Q: How does an antibody grip a site where small residues and prolines offer little to hold, and flexible, charged side chains lie all around? The target is a bacterial thioredoxin-dependent peroxiredoxin, and the binder is an antibody Fv.

Target: MTLTLHDGKEVKLSSLQGKQVLVYFYPKDDTPGCTVQAKGLRDGWADLHGAGLEVYGVSTQDAQSHQAFIQKYELPFPLVVDADGAVARAFHVPLRNDVATRQSFLIGKDGKIKQVWLEVDPKEHAAAILAAAKS

Starting design: VH: EVQLVESGGGLVQPGGSLRLSCAASGFTFSDSDMSWVRQAPGKGLEWVSVIDSEGFKLYADSVKGRFTISRHNSKNTLYLQMNSLRAEDTAVYYCARDYKGFDVWGQGTTVTVSS VL: DIVMTQSPSFLSASVGDRVTITCRASQGIKKSLAWYQQKPGKAPKLLIYAADNLESGVPSRFSGSGSGTEFTLTISSLQPEDFATYYCQQEVVPNGYTFGQGTKLEIK

The predicted pose of the binder on its target:
């Protein structure tokens, strides 16, 4: 599976074997819940990245929207442009009116899913991810 | 045309409760972030609370624990449940659509908290 | 919390004047600032979002500028319908969308 990032770069998910990878889906850039979630990951970045975690945020909005969101809140991780919803469908994340549901997937170093959050509390998510990454 | 119409204001005693409603029309309500903003007599604007399209909520510190924002998407209605009301909650309460600023406002509903 | 401070609190000017209202944030907010106009007995109306973007339907005599902690609303040629109270508001979530205290503009 290939991820197209906010800056036009492409990343094959298979190329991230040997690292833990968070793929988190969110509805829209720069909304209250999505901002709290992204800022929580940013504010906890030293711990998350220090534990060896790569982070990819996924929404259906375009590269320009993602770049603005990253710049506004100084997000230290890339955002994936899933304009056609193909990434969301591959992870079985529901789309409602062409926006992704808030769900998160922690992929272990072996490339297999380690933990799934089908419901995400934006305020608590960074702590939950760090705990799961260390177990 | 895009419209927001508040209702449910009135006179209430300190410690009392009141539920405000905001009826929305002319846009896709279920996709929108919605806020309450209040204005005490002769004073400036104060943001009260926001609820996003996914139901995530934030509150101003002055109302946290006392006010609850909610929405009913199939009725195109935003709500504010106000409990443990105080005199300083006396204000005109506006609902507003939150899209690159508060780009659409209702006319407001007046809440008076007095003995 | 981010405190928004406007100056002046009160301004009197004549039709045709150039008017400038200043807003200062207690912390850097980049360009995450909006300006609103409110006439007596009416709801506020959005004028400017993201510091310098004119909202649709707002006359071109209104403009915004600034970044970081200092922001300016300018009315290039004051019209009779421009007497109102003006508010700035920071748009950084989750800091609560705090407003400035307002600037009342009266026409001489």
């Amino acid at each position: 599976m290939t991820l197209t990032l906010h800056d036009g770069k492409e990343v094959k998910l298979s190329s991230l074997q040997g690292k833990q990878v968070l793929v988190y889906f969110y509805p829209k850039d720069d909304t209250p819940g999505c901002t709290v979630q992204a800022k929580g990951l940013r504010d906890g970045w030293a711990d998350l990245h220090g534990a060896g975690l790569e982070v990819y945020g996924v929404s259906t909005q375009d590269a320009q929207s993602h770049q603005a969101f990253i710049q506004k809140y100084e997000l230290p991780f890339p955002l994936v442009v899933d304009a056609d919803g193909a990434v969301a469908r591959a992870f079985h994340v529901p789309l409602r009116n062409d926006v992704a549901t808030r769900q998160s997937f922690l992929i272990g170093k072996d490339g297999k899913i380690k933990q799934v959050w089908l419901e995400v509390d934006p305020k608590e998510h960074a702590a939950a991810i760090l705990a799961a990454a260390k177990s | 045309e895009v419209q927001l119409v508040e209702s449910g204001g009135g006179l209430v005693q300190p410690g009392g409760s009141l539920r405000l409603s905001c009826a929305a029309s002319g846009f896709t309500f279920s996709d929108s972030d919605m806020s309450w903003v209040r204005q005490a007599p002769g004073k400036g604007l104060e943001w009260v609370s926001v609820i996003d399209s996914e139901g995530f909520k934030l509150y101003a510190d002055s109302v946290k624990g006392r006010f609850t924002i909610s929405r009913h998407n199939s009725k195109n209605t935003l709500y504010l449940q106000m409990n443990s009301l105080r005199a300083e909650d006396t204000a005109v309460y506006y609902c507003a659509r939150d899209y690159k600023g508060f780009d659409v406002w209702g006319q407001g509903t007046t809440v008076t908290v007095s003995s | 919390d981010i405190v928004m401070t406007q100056s002046p609190s009160f301004l009197s000017a004549s039709v045709g004047d150039r008017v400038t209202i200043t807003c200062r944030a207690s912390q850097g907010i980049k360009k995450s600032l909006a300006w609103y106009q409110q006439k007596p007995g009416k709801a506020p109306k959005l004028l400017i979002y993201a510091a310098d973007n004119l909202e649709s339907g707002v006359p071109s005599r209104f403009s915004g500028s600034g970044s970081g902690t200092e922001f300016t609303l300018t009315i290039s040629s004051l019209q009779p319908e421009d007497f109102a109270t003006y508010y700035c508001q920071q748009e950084v979530v989750p800091n609560g969308y705090t407003f400035g205290q307002g600037t009342k503009l009266e026409i001489k």

A: It needs close nonpolar packing and well-placed polar partners. All structures and outcomes here are computed predictions, not measurements. Numbering is sequential along each chain; H: and L: mark the antibody's heavy and light chains, and target residues have no prefix.

Q: What do H:D31N, H:E54I and L:V93L do in the first trial?

A: Predicted affinity decreases. H:Asn31 keeps a backbone hydrogen bond to Lys28 but loses the bond to Asn97. H:Ile54 lies against Pro27, as the glutamate does. L:Leu93 keeps Pro32 and gains a backbone bond to Lys39, but gives up Thr35. Either loss could matter.

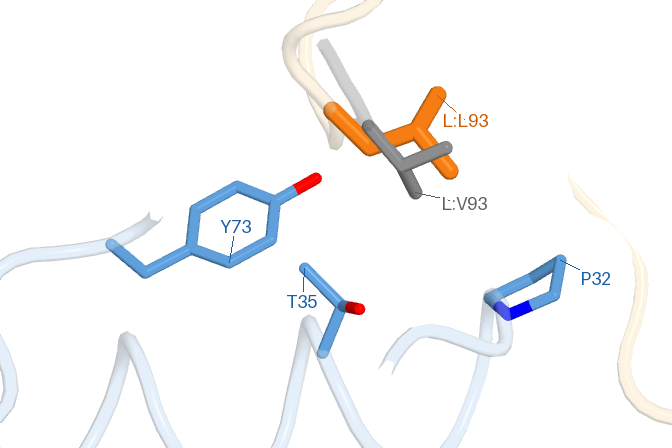
L:V93L near Pro32, Thr35 and Tyr73, with the old side chain gray, the new one orange and target residues blue. The close-ups each come from a single predicted structure, whose polar contacts are dashed; some don't hold up in repeat predictions, and the text doesn't count them.

Q: What about H:D31I, H:D52Y and L:P94F?

A: This variant is far less likely to bind, by the model, and has no reliable placement. In the starting design, H:Asp52 rests on Pro32 and hydrogen-bonds to the Gly33 backbone, while L:Pro94 meets Lys39. Aromatic rings may crowd these spots, and isoleucine cannot form side-chain hydrogen bonds at H:31.

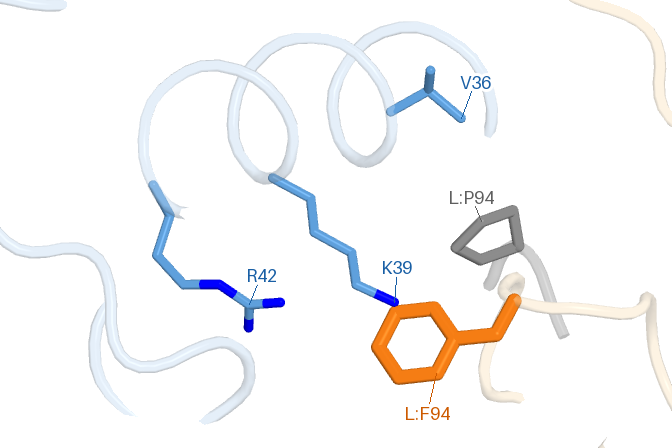
L:P94F overlaid on the earlier pose, near Val36, Lys39 and Arg42.

Q: And H:D52N alone?

A: Predicted affinity decreases sharply, and the model cannot settle on a pose. Asparagine is about the size of aspartate but neutral, which suggests that the carboxylate matters, perhaps as a stronger acceptor for the Gly33 backbone NH.

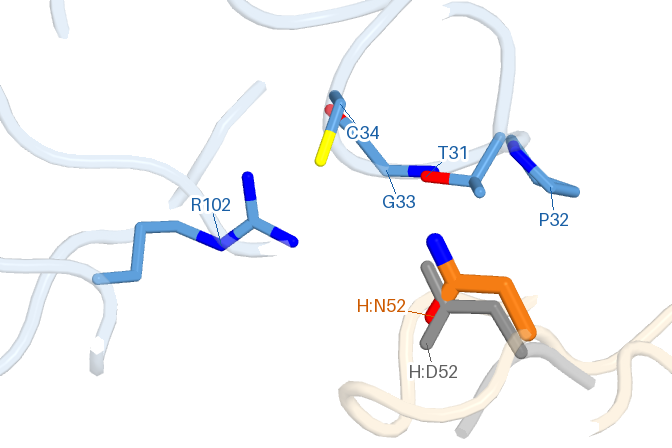
H:D52N overlaid on the earlier pose, near Pro32, Gly33 and Arg102.

Q: How do H:F56M and H:K57V fare?

A: They are predicted to destabilize the complex severely, leaving its arrangement uncertain. H:Lys57 has no lasting target contact, whereas H:Phe56, in CDR-H2, spans Pro32, Gly33, Val36, Pro122 and Lys123. A flexible methionine probably cannot stand in for that broad ring, though the valine may contribute too.

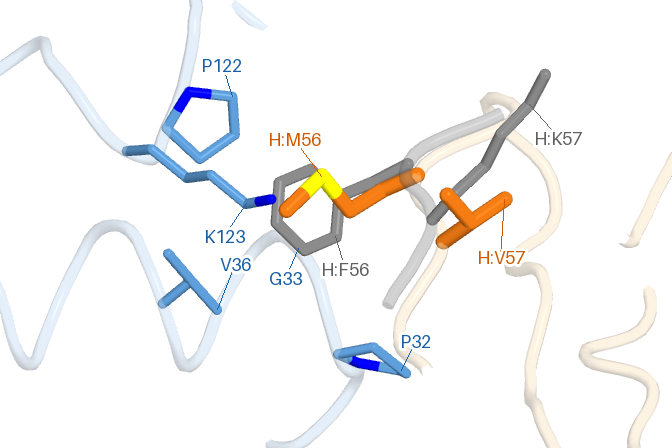
H:F56M and H:K57V with Pro32, Gly33, Val36, Pro122 and Lys123.

Q: What happens with H:L58I?

A: It is predicted to be tolerated, without gain, so the starting design remains the best design so far. Both isomers only graze Pro32 and Val36. A faint contact with Lys123 disappears, as does the H:Asp31 bond to Asn97, at no evident cost.

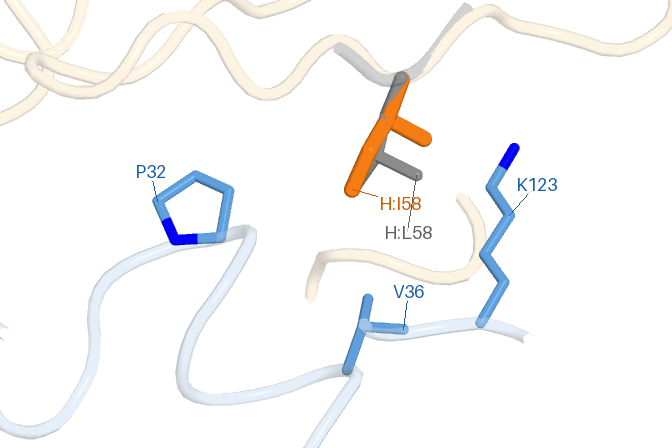
H:L58I beside Pro32, Val36 and Lys123.

Q: And H:D33N with L:V92L?

A: Predicted affinity is about unchanged, and neither is kept. L:Val92 only brushes Tyr73, while the longer leucine packs against Lys72 and Tyr73 and makes a backbone hydrogen bond to the latter. However, H:Asn33 has less contact with Thr31, and H:Asp31 loses both hydrogen bonds. Gains and losses may cancel.

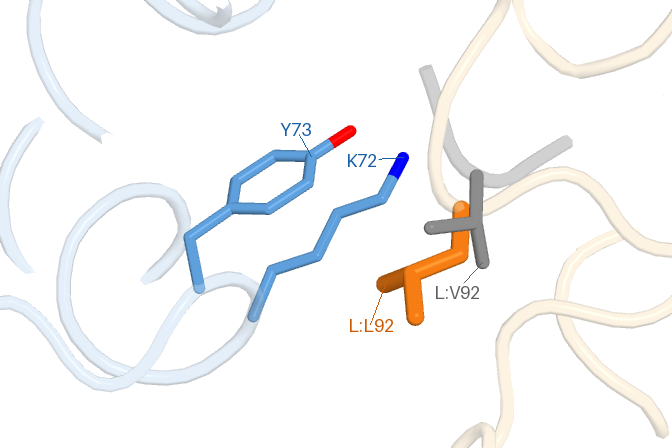
L:V92L beside Lys72 and Tyr73.

Q: What does the trial of H:S30G, L:V92L and L:N95E give?

A: This design is expected to be a stronger binder, and all three substitutions carry forward. L:Leu92 again lies against Lys72 and Tyr73, and L:Glu95 turns a glancing contact with Lys39 into a salt bridge. H:Gly30 gives up a faint touch on Asn97, and the H:Asp31 bond to that residue goes too. The CDR-L3 gains plausibly outweigh this, but none is isolated.

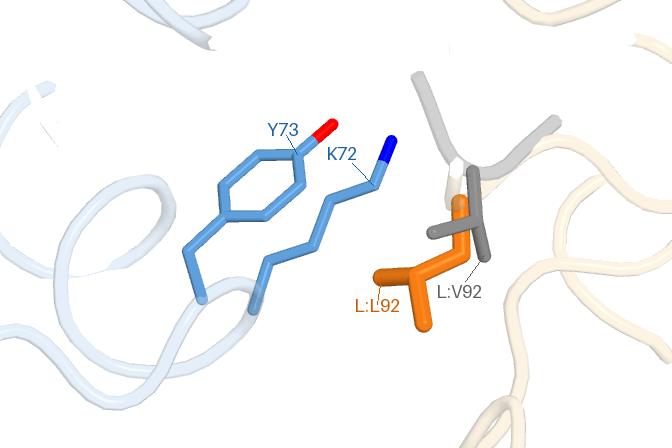
L:V92L with the target's Lys72 and Tyr73.

Q: From there, what about H:D31E, L:S32G and L:L92K?

A: Together they are predicted to be damaging. H:Glu31 makes a backbone bond to Lys28, but L:Gly32 loses a slight contact with Lys72, and L:Lys92 keeps only Tyr73, possibly repelled by Lys72. Nearby, L:Val93 picks up Thr35 as L:Pro94 shifts from Thr35 to Lys39.

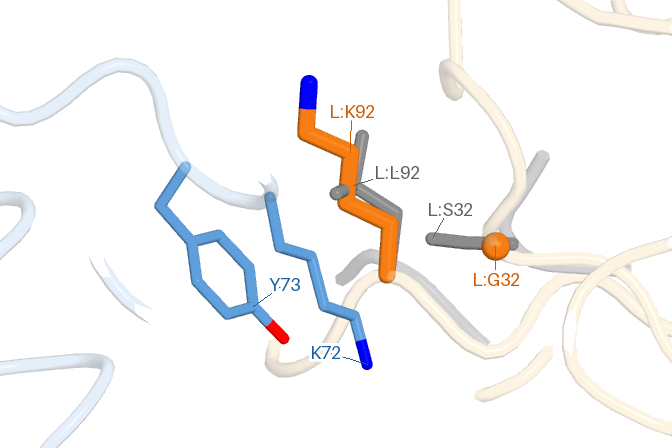
L:L92K and L:S32G near Lys72 and Tyr73.

Q: And H:D31E by itself?

A: Predicted affinity holds about level, and it is not kept. The backbone bond to Lys28 replaces a marginal contact without apparent benefit. That points to the light-chain substitutions as the cost in the previous trial.

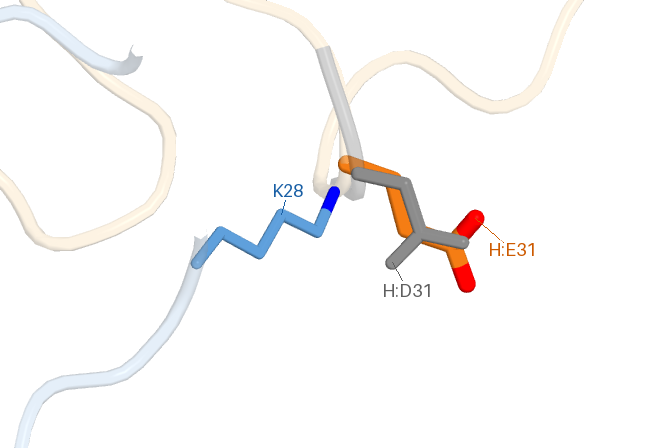
H:D31E beside Lys28.

Q: What do H:S53D and H:F56D do?

A: The variant is expected to be a much weaker binder, with no dependable pose. H:Ser53 has no regular target contact, but H:Phe56 covers a largely nonpolar patch that a short, charged side chain should suit poorly. Extra acids beside H:Asp52 and H:Glu54 may also repel one another.

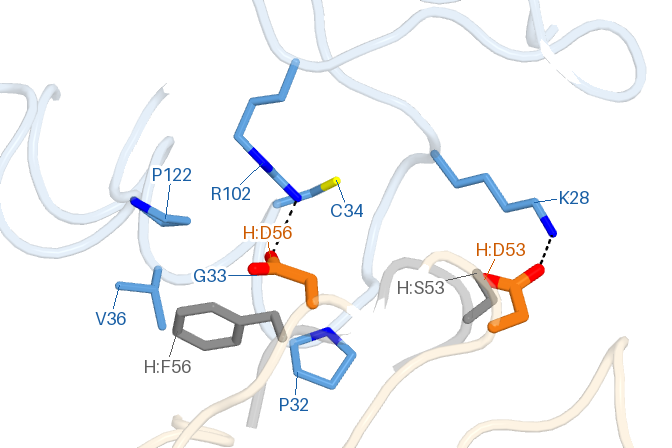
H:F56D and H:S53D with Lys28, Pro32, Val36, Arg102 and Pro122.

Q: How about H:D33S and L:P94A?

A: Predicted affinity increases, making this the best design so far. H:Ser33 still skims Pro32 but leaves Thr31, and L:Ala94 keeps Thr35 but leaves Pro32. Meanwhile L:Val93 gains packing on Pro32 and Thr35, and L:Lys30 on Gln71. Smaller side chains may let their neighbours settle closer.

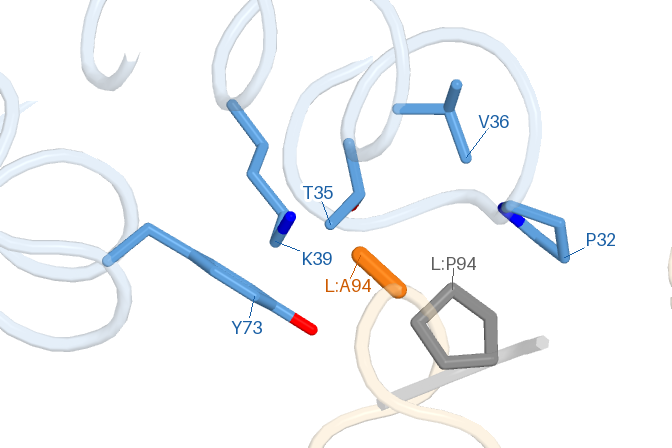
L:P94A near Pro32, Thr35, Val36, Lys39 and Tyr73.

Q: What does H:F56S do?

A: It is predicted to be highly damaging. Serine only grazes Pro32, Gly33 and Arg102, and no longer reaches Val36, Pro122 or Lys123. As a lone substitution, it gives the clearest evidence that the ring's packing matters.

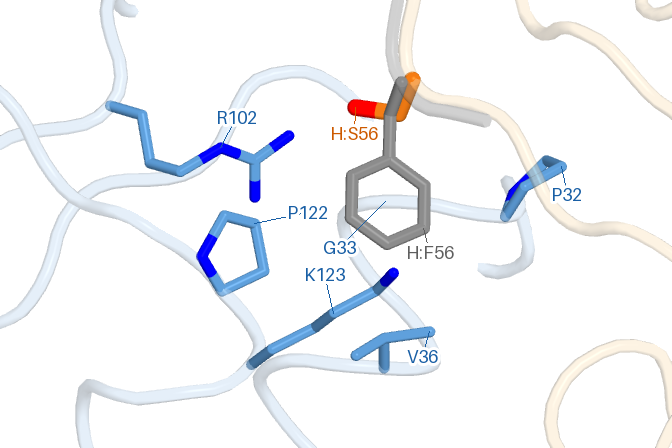
H:F56S with Pro32, Gly33, Val36, Arg102, Pro122 and Lys123.

Q: And H:S33F with H:D52F?

A: By the model, this design is much less likely to bind, and its position is unresolved. Two bulky rings replace small residues beside Pro32, and phenylalanine cannot accept the hydrogen bond from Gly33. Losing the carboxylate could be enough, as H:D52N suggests.

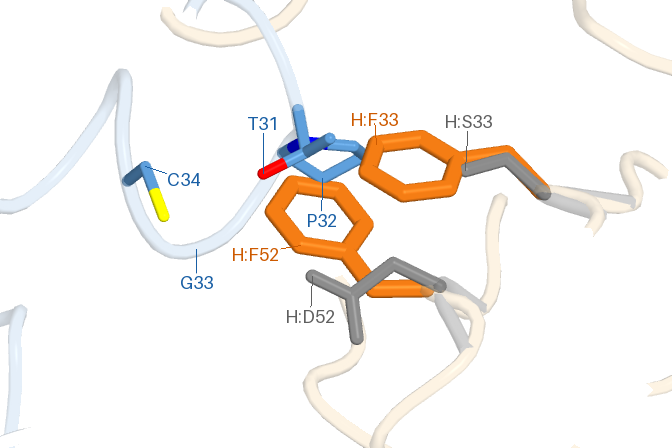
H:D52F and H:S33F overlaid on the earlier pose, near Thr31, Pro32, Gly33 and Cys34.

Q: What comes of H:S53A?

A: It is predicted to be advantageous and is kept. Neither serine nor alanine touches the target consistently, so contacts do not explain the gain.

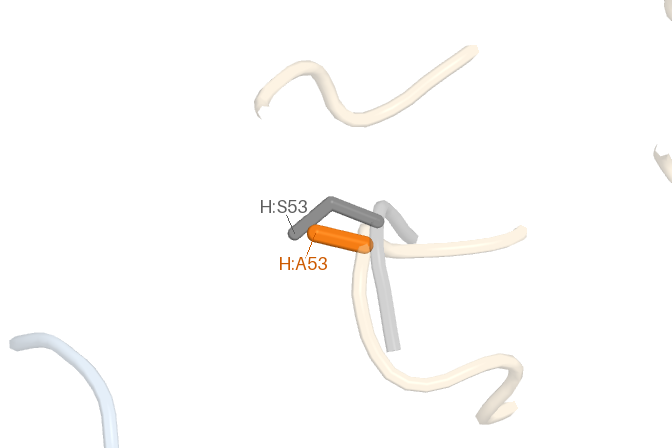
H:S53A, with no target residue close enough to draw.

Q: And L:K30T with L:A94T?

A: They are predicted to stabilize the complex, and both are kept. L:Thr30, in CDR-L1, gives up the lysine's salt bridge with Glu74 and its contact with Gln71, but still packs on Glu74 and hydrogen-bonds to the Lys72 backbone. L:Ser32 now rests against Lys72. L:Thr94 fits against Thr35, Val36 and Lys39, which alanine only brushes, so its branched side chain probably fills the space better. The two share the credit.

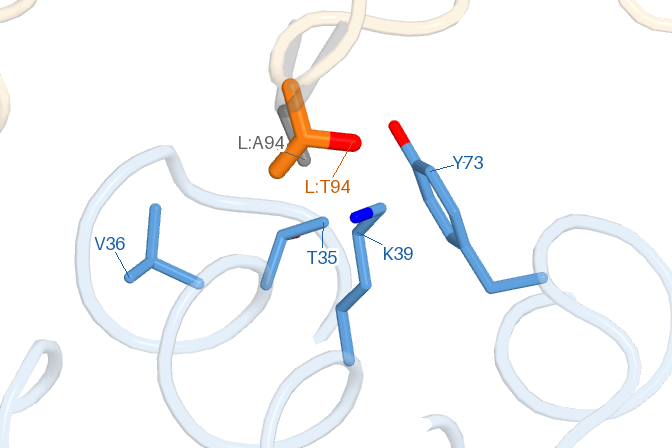
L:A94T among Thr35, Val36, Lys39 and Tyr73.

Q: Which design is best overall?

A: That last one, expected to be a far stronger binder than the start, with a confidently modelled interface. It carries H:S30G, H:D33S, H:S53A, L:K30T, L:V92L, L:P94T and L:N95E.

Final design: VH: EVQLVESGGGLVQPGGSLRLSCAASGFTFGDSSMSWVRQAPGKGLEWVSVIDAEGFKLYADSVKGRFTISRHNSKNTLYLQMNSLRAEDTAVYYCARDYKGFDVWGQGTTVTVSS VL: DIVMTQSPSFLSASVGDRVTITCRASQGITKSLAWYQQKPGKAPKLLIYAADNLESGVPSRFSGSGSGTEFTLTISSLQPEDFATYYCQQELVTEGYTFGQGTKLEIK

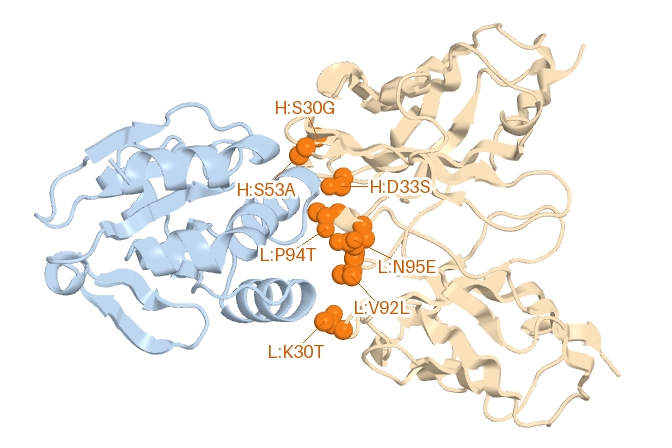
The final complex, with the target pale blue, the binder pale orange and side chains that differ from the start as orange spheres.

Q: What does this target want from a binder?

A: The predictions favor an aspartate at H:52 to accept the Gly33 backbone hydrogen bond, and a phenylalanine at H:56 bridging Pro32, Val36 and Pro122. H:Val50, H:Glu54 and H:Leu58 pack around them.

On the light chain, they favor modest, uncharged side chains: leucine at L:92 against Lys72 and Tyr73, valine at L:93 on Pro32 and Thr35, threonine at L:94 against Thr35, Val36 and Lys39, and threonine at L:30 bonding to the Lys72 backbone. Most of this evidence comes from combined substitutions. Salt bridges seem less central, since neither the one to Glu74 nor the one to Lys39 features in the final interface.

The predictions argue against replacing H:Asp52, even with asparagine, or removing the H:Phe56 ring. More tentatively, they disfavor bulky aromatics at H:33 or L:94 and a positive charge at L:92.